# Mutating a minibinder against a Rhodobium TIGR01244 family protein

Target, a TIGR01244 family protein from Rhodobium: MTTFTQLTPQISISPALSETDIARAAAMGFRTILSNRPDDEPGVAFSSEAARHTAGVFGMAFHHVPVAGYEITEPDAIDAVADVLSGATGPVLMYCKSGMRSAYLWALGTVGELGLAETLQIMDRAGIDASIVEDELIERAAMAPAMADAAAYAAAV

Starting binder: MSDLDRAVDEMLSHTPPEEREEIREALSAFLRRLGGDEASDLQMHQALDLAEFQVVRKARSEEERERIVEAFRQMDIALDAILEARRARR

Modelled complex:
């Protein structure tokens, strides 16, 4: 049975999902499945098309943002993941082969909103080594200071 | 020789000789950070992805990049086979 690792109340990551895992995610209250696993990657037995169909059977949204391990810092990949996460209205389960790519894509796609310190704290608690993308995390945190300021202002009201 | 060392050696047999030492160093470093000799099946795949990320970003040409990416695809296939064989022995 595949283990879902919770990063935040809204975001969990997982190794590759089976049909049974998607059913279990629905029972646990997940509302969105986000696959970061390319269909042409070695060892794919459960395609994104099959996963999309199964998620639909359980009334969950499904998004496919395929990212190879060497692409985890590509701005287009990060932005695509960030768009899915910002549009989601309930808990999201992200997956790839091992969950690692999904974890880094979450961090890089969220750091502009959460801020660097909180993002690093979450990664540390989850056992995710931030040092391998440290420069990229710092860069992305700096690219969205206006958004962070707006969120801080809104929270203060 | 540990089962982990044997698996790493077998995966490295699929690498081009020119890049083998760099790939070995990256893979070994990530394996040590993720679980060392006690790395789980999932941690081994995580290490492989991270090693690919590190080595690919240092490539000096598109031709070199493509060779490295293909080497990691073959290593991923080899790792799946190794892990399946280990599960079958249990």
């Amino acid at each position: 049975m595949t283990t879902f690792t919770q990063l935040t109340p809204q975001i969990s990551i997982s190794p590759a999902l089976s049909e049974t895992d998607i059913a279990r995610a629905a029972a646990m209250g997940f509302r969105t499945i986000l696959s970061n696993r390319p269909d042409d990657e070695p060892g794919v037995a459960f395609s994104s098309e099959a996963a999309r169909h199964t998620a639909g059977v359980f009334g969950m949204a499904f998004h496919h943002v395929p990212v190879a391990g060497y692409e985890i810092t590509e701005p287009d990949a990060i932005d695509a993941v960030a768009d899915v996460l910002s549009g989601a209205t309930g808990p999201v389960l992200m997956y790839c082969k091992s969950g690692m790519r999904s974890a880094y894509l979450w961090a890089l796609g969220t750091v502009g909103e959460l801020g660097l310190a909180e993002t690093l704290q979450i990664m540390d608690r989850a056992g995710i080594d931030a040092s391998i993308v440290e420069d990229e995390l710092i860069e992305r945190a700096a690219m969205a200071p206006a958004m962070a300021d707006a969120a801080a202002y809104a929270a203060a009201v | 020789m540990s089962d982990l060392d044997r698996a790493v050696d077998e995966m490295l047999s699929h690498t081009p000789p020119e890049e083998r030492e760099e790939i070995r160093e990256a893979l070994s470093a990530f394996l040590r950070r993720l679980g060392g000799d006690e790395a789980s099946d999932l941690q081994m795949h995580q290490a492989l992805d991270l090693a690919e990320f590190q080595v690919v970003r240092k490539a000096r040409s598109e031709e070199e990049r493509e060779r490295i990416v293909e080497a990691f695809r073959q290593m991923d296939i080899a790792l799946d086979a190794i892990l399946e064989a280990r599960r079958a022995r249990r």

Nothing here was measured; all structures and outcomes were computed predictions.

## 1. F30Y, L50R, D76N

Annotation for F30Y, L50R and D76N: predicted to be strongly affinity-reducing. In the starting binder, F30 lay against target I132, and L50 sat among target M100, Y104 and I132. Binder D76 formed a salt bridge with target K97, close to the like-charged target E41. The mutant could not be placed reliably on the target. Putting a charged arginine in a hydrophobic patch was a plausible cause, though no mutation was isolated. The starting binder remained the template for further mutations.

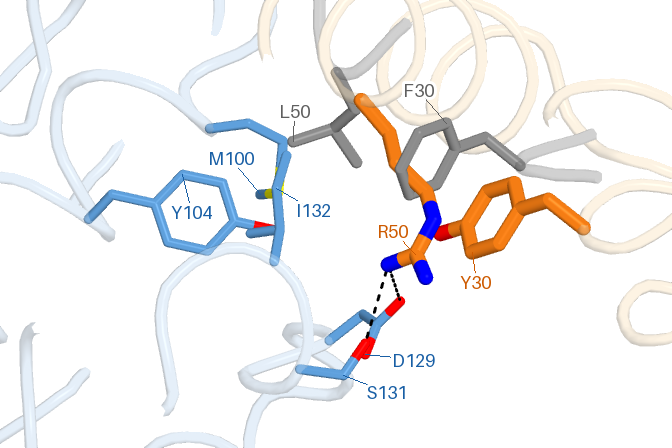
Binder L50R and F30Y with target M100, Y104 and I132; old side chains are gray, new ones orange and target residues blue. Dashes in these pictures mark polar contacts in a single prediction; only those that persist from model to model count as bonds in the text.

## 2. E52L

Entry for E52L: relative to the template, predicted binding deteriorated sharply. Binder E52, on helix 3, had rested against target Y70, whereas leucine only grazed the ring. Binder L50 also lost contact with target M100. Greater hydrophobicity was apparently no substitute for glutamate's shape or charge beside this tyrosine.

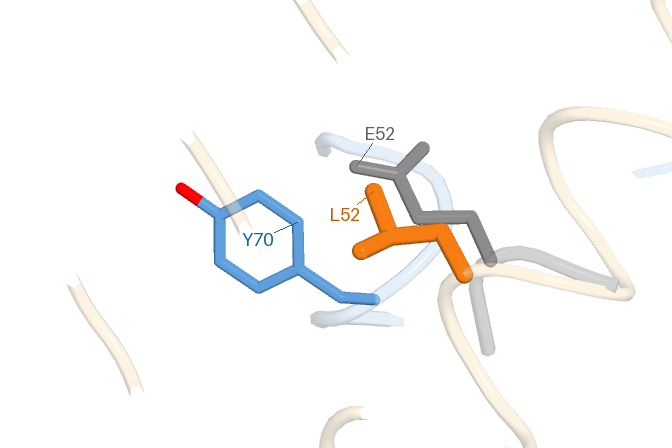
Binder E52L with target Y70.

## 3. E52M, F53E, R57F

With E52M, F53E and R57F applied, modelled binding was greatly reduced. In the template, E52 touched target Y70, F53 nestled among target Y70, I72, T73 and V133, and R57 paired with target E136. No dependable binding pose emerged for the mutant. Placing a charge in a largely nonpolar site and removing a salt bridge could each have contributed.

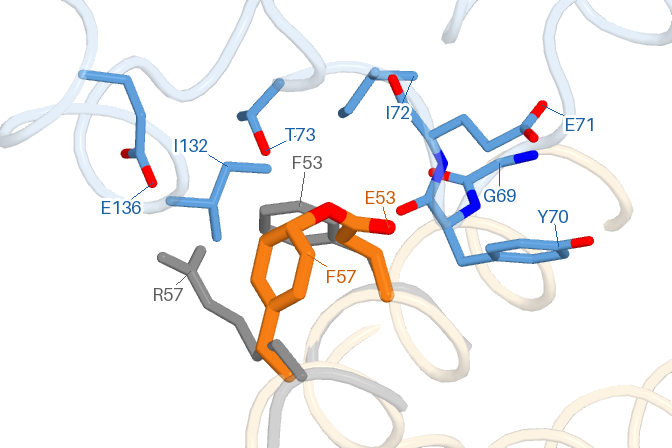
Binder F53E and R57F, laid onto the template's pose, with target Y70, I72, T73 and E136.

## 4. Q46K

As I read the prediction, Q46K was a large loss for binding. Binder Q46, on helix 3, had contacted target S98 and M100, and with lysine there the binder's placement became uncertain. I inferred that a positive charge was poorly tolerated beside a target segment already carrying K97 and R101.

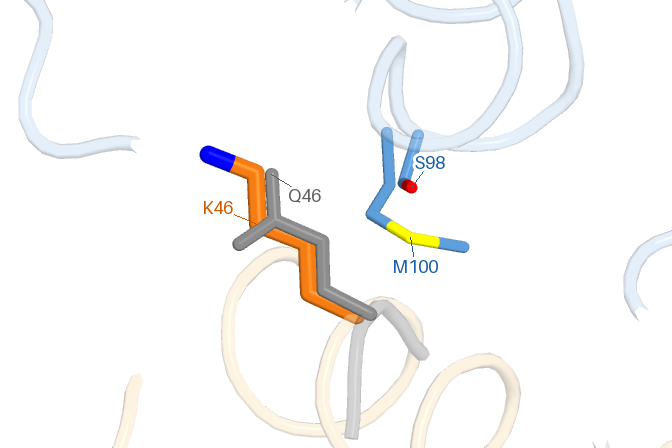
Binder Q46K with target S98 and M100.

## 5. F53M

Annotation for F53M: affinity-reducing in the model. Methionine kept the contact with target I72, but traded target Y70, T73 and V133 for G69 and Y104, and the pose shifted. Binder D49 gained a hydrogen bond to target S98 while losing its salt bridge with target R101. Binder F30 and E52 came away from target I132 and Y70, respectively. The rigid aromatic ring probably seated helix 3 better than a flexible chain could.

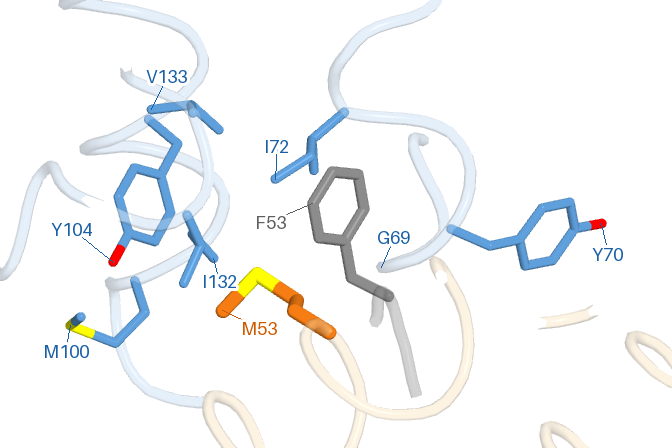
Binder F53M with target G69, Y70, I72, Y104 and V133.

## 6. V69I

Entry for V69I: relative to the template, predicted binding improved. Both valine and isoleucine at this helix 4 position leaned on target Y70. Binder Q46 lost its contact with target S98, and no new pairing appeared to explain the gain. Isoleucine's extra carbon may simply have covered the tyrosine ring more fully. This design became the template.

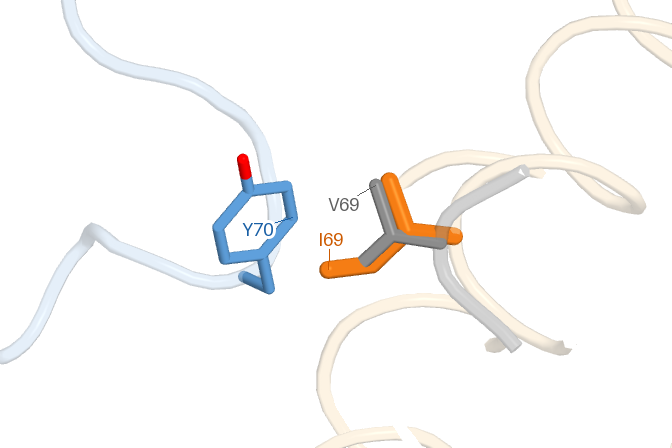
Binder V69I with target Y70.

## 7. V56T, I69N, R73K

With V56T, I69N and R73K applied, binding was expected to be much weaker. Binder T56 and N69 still met target Y70, and K73 still met target P42. However, binder D49 exchanged its salt bridge with target R101 for a hydrogen bond to target S98, and binder E52 left target Y70. Two polar replacements likely made a poorer surface for the tyrosine, but their effect could not be separated from that of R73K.

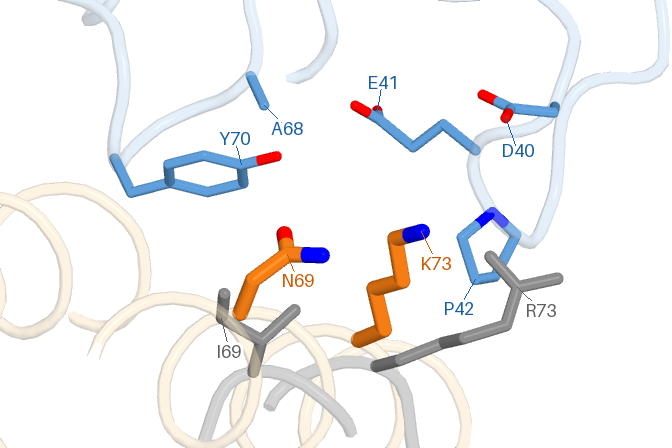
Binder R73K and I69N with target D40, P42 and Y70.

## 8. L42M, E52Q, I69A

To my eye, L42M, E52Q and I69A amounted to a heavy loss for predicted binding. Binder L42 had touched target P15 and S98, while methionine reached only P15. Binder Q52 merely brushed target G69 and Y70, although A69 stayed against Y70.

Elsewhere, binder F30 lost target I132, R33 lost its salt bridge with target D129, and D49 no longer lay along target R101. New hydrogen bonds from binder D49 to target S98 and from binder R57 to the target I132 backbone did not compensate. Thinner coverage of target Y70 was one possible cause.

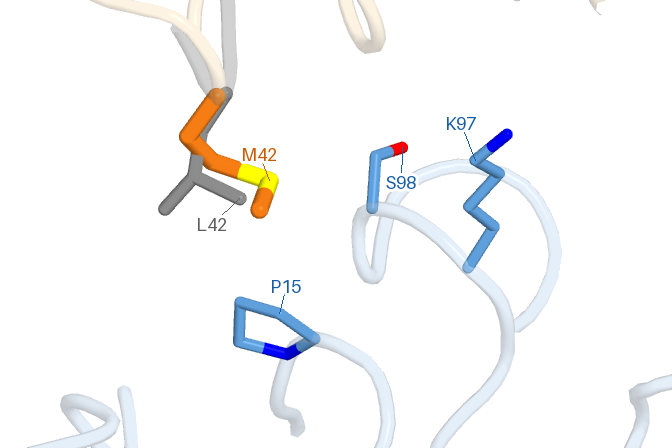
Binder L42M with target P15, K97 and S98.

## 9. Q46M

Annotation for Q46M: computed to be roughly affinity-neutral. Methionine lay against target M100 as glutamine had, while binder D76 lost some contact with target K97. Set beside Q46K, this suggested that the position could do without an amide but disliked a positive charge. The template kept Q46.

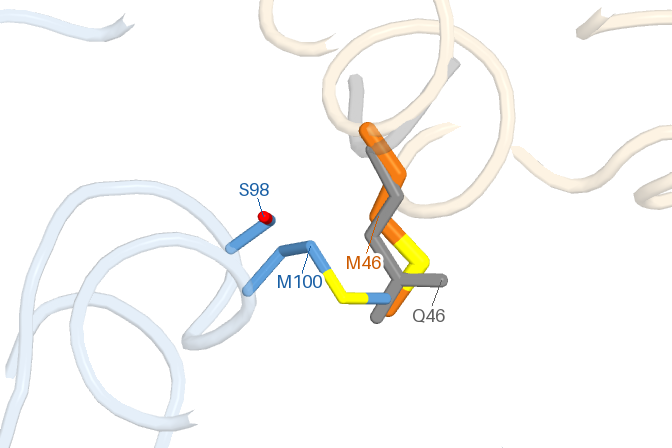
Binder Q46M with target S98 and M100.

## 10. L50M, I69V, I77V

Entry for L50M, I69V and I77V: modelled binding fell far below the template's. Binder M50 retained target I132 but gave up M100 and Y104, touching target D129 instead. The smaller V69 and V77 kept their respective target partners, Y70 and P42. Binder D49 drew back from target R101, E52 from target Y70, and D76 from target E41. Reversing V69I presumably cost something, and methionine appeared to fit the hydrophobic patch less well than leucine.

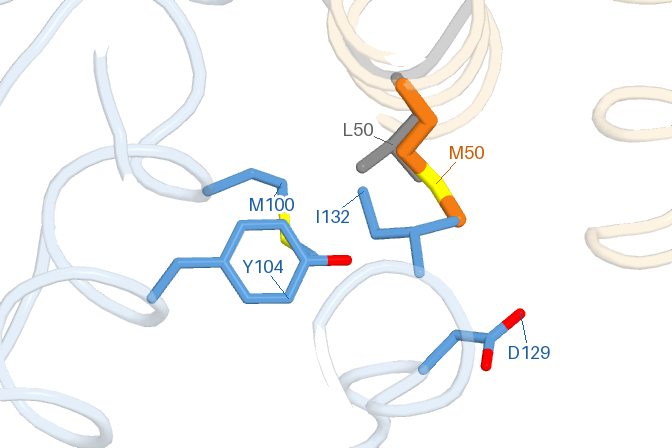
Binder L50M with target M100, Y104, D129 and I132.

## 11. R33Y, H45E, I69V

With R33Y, H45E and I69V applied, predicted binding dropped steeply. On helix 2, tyrosine found no stable partner to replace the salt bridge between binder R33 and target D129, and binder F30 lost target I132. Binder E45 touched target K97, as histidine had, without forming a salt bridge. Binder V69 stayed on target Y70, while D49 lost packing against target R101. A loosened helix 2 may have added to the cost of reverting position 69.

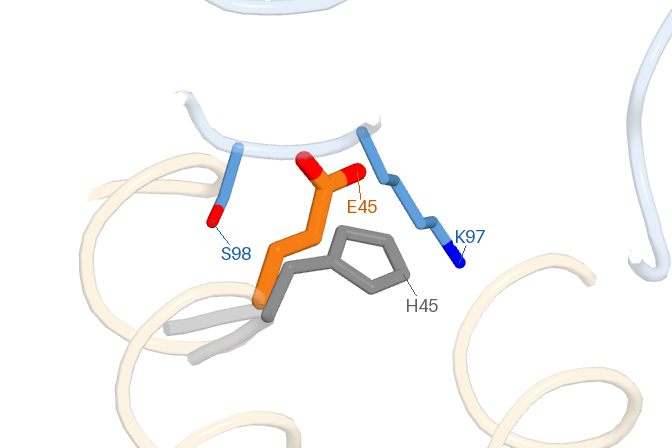
Binder H45E with target K97 and S98.

## 12. H45N

The way I saw it, H45N was a loss for computed binding. Asparagine preserved the helix 3 contact with target K97 and added a hydrogen bond to it. Yet the salt bridge from binder R33 to target D129 disappeared, and binder D76 sat less closely against target K97. Those losses may have outweighed the new bond.

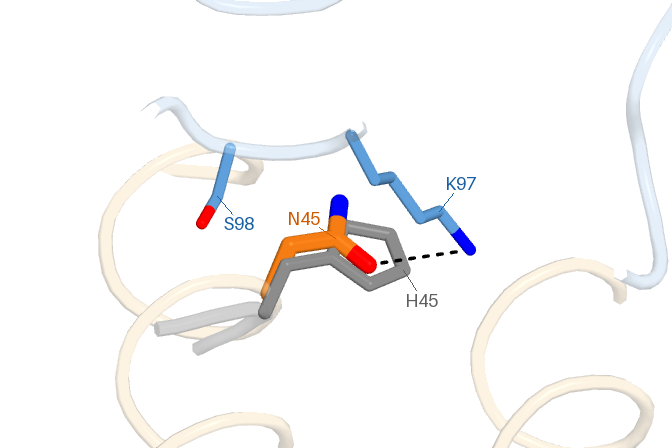
Binder H45N with target K97 and S98.

## 13. H45N, Q54E, D80N

Annotation for H45N, Q54E and D80N: predicted to be affinity-enhancing. Binder N45 again hydrogen-bonded to target K97. Binder Q54 had lacked a steady partner, and E54 only skimmed target I132. On helix 4, D80N replaced a salt bridge to target K97 with hydrogen bonds to both K97 and the target P42 backbone. Binder D76 moved its packing from K97 to P42 while keeping its salt bridge.

An amide can both donate and accept hydrogen bonds, which may have let N80 link the two target loops. Since H45N alone had been unfavorable, the gain seemed to need Q54E, D80N or both. All three mutations joined V69I in the template.

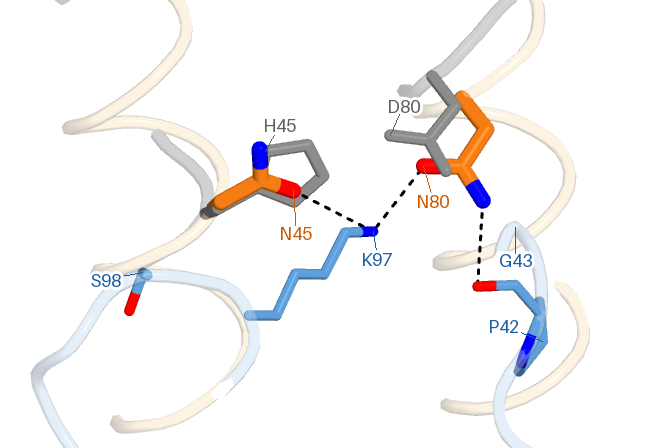
Binder D80N and H45N with target P42, G43, K97 and S98.

## 14. Q46M

Entry for Q46M: relative to the new template, predicted binding persisted essentially unchanged. Binder Q46 now touched both target S98 and M100, and methionine kept only M100. The serine contact therefore seemed dispensable. The mutation was not carried forward.

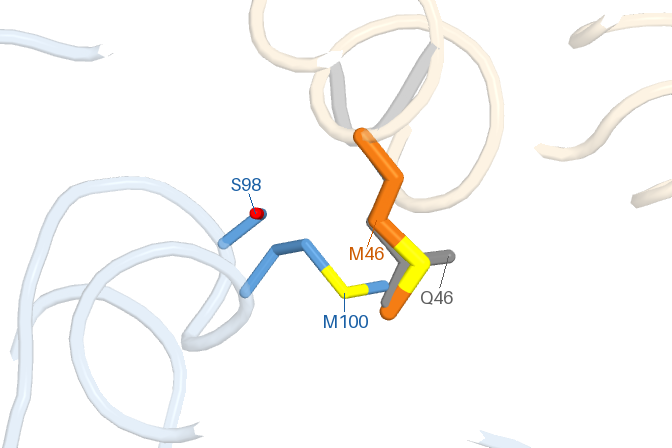
Binder Q46M with target S98 and M100.

## 15. L42V

With L42V applied, binding was expected to be about maintained. The shorter side chain on helix 3 kept target P15 but no longer reached target S98. A nonpolar contact with the proline was apparently sufficient. The template retained L42.

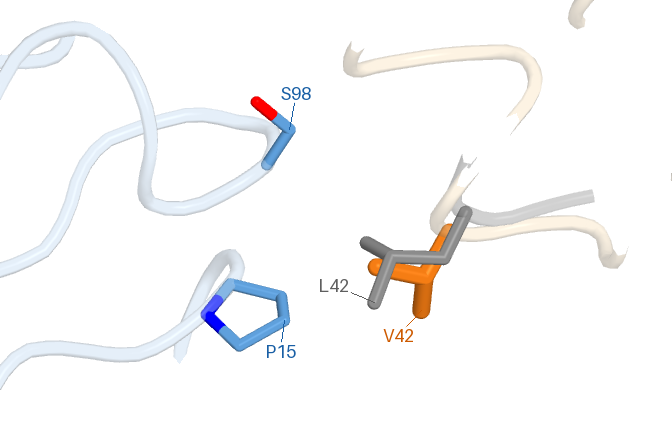
Binder L42V with target P15 and S98.

## 16. R73W

I read R73W as a major loss for modelled binding. Tryptophan still lay against target P42 but lacked arginine's hydrogen bond to the target D40 backbone. Binder N45 lost its hydrogen bond to target K97, and binder E52 left target Y70. Binder D49 shifted from packing against target R101 toward bonds with target K97 and S98. The bulky ring probably disturbed a polar network that arginine had suited, and the template stood.

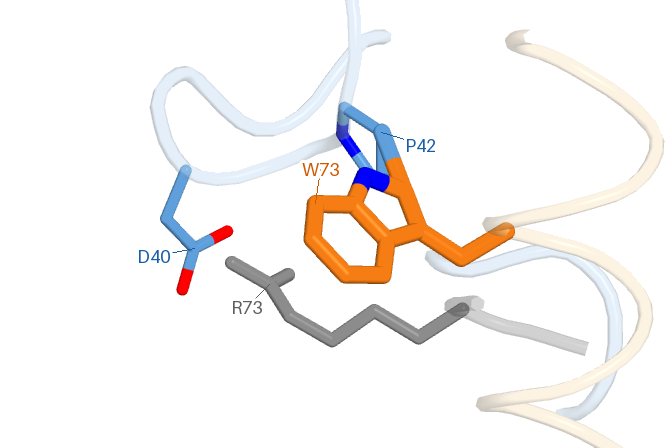
Binder R73W with target D40 and P42.

## Final design and what the predictions favored

The best design was design 13: MSDLDRAVDEMLSHTPPEEREEIREALSAFLRRLGGDEASDLQMNQALDLAEFEVVRKARSEEERERIIEAFRQMDIALNAILEARRARR

It carried H45N, Q54E, V69I and D80N. Its predicted binding was far better than the starting binder's, and its interface was modelled with confidence.

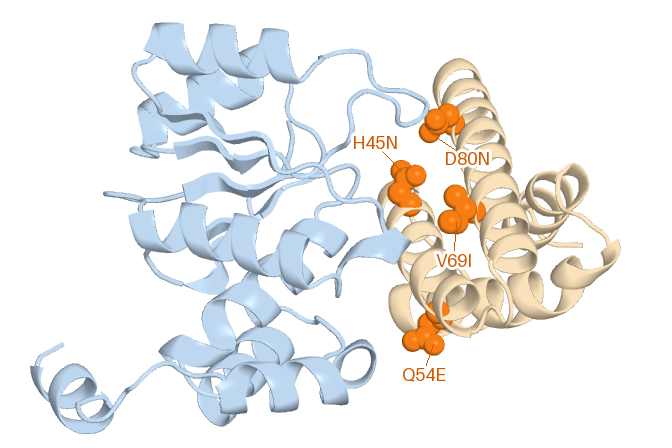
The whole final complex, with the target pale blue, the binder pale orange and side chains that differ from the start as orange spheres.

The predictions favored a hydrophobic center on binder helices 3 and 4. It had leucine at 50 against target M100, Y104 and I132, and phenylalanine at 53 against target Y70, I72 and V133. Binder E52, V56 and I69 surrounded target Y70, with isoleucine preferred to valine at 69.

Around that center, the favored design paired binder R33, D49, R57 and D76 with target D129, R101, E136 and K97, respectively. Binder R73 and N80 bonded to the target backbone at D40 and P42. Asparagines at 45 and 80 engaged target K97, though they were favorable only as tested together with E54.

The binder tolerated valine at 42 and methionine at 46. The predictions argued against lysine at 46, leucine at 52, methionine at 53, tryptophan at 73 and H45N alone. Less directly, the combined mutations warned against charges at 50 or 53 and polar side chains at 56 or 69.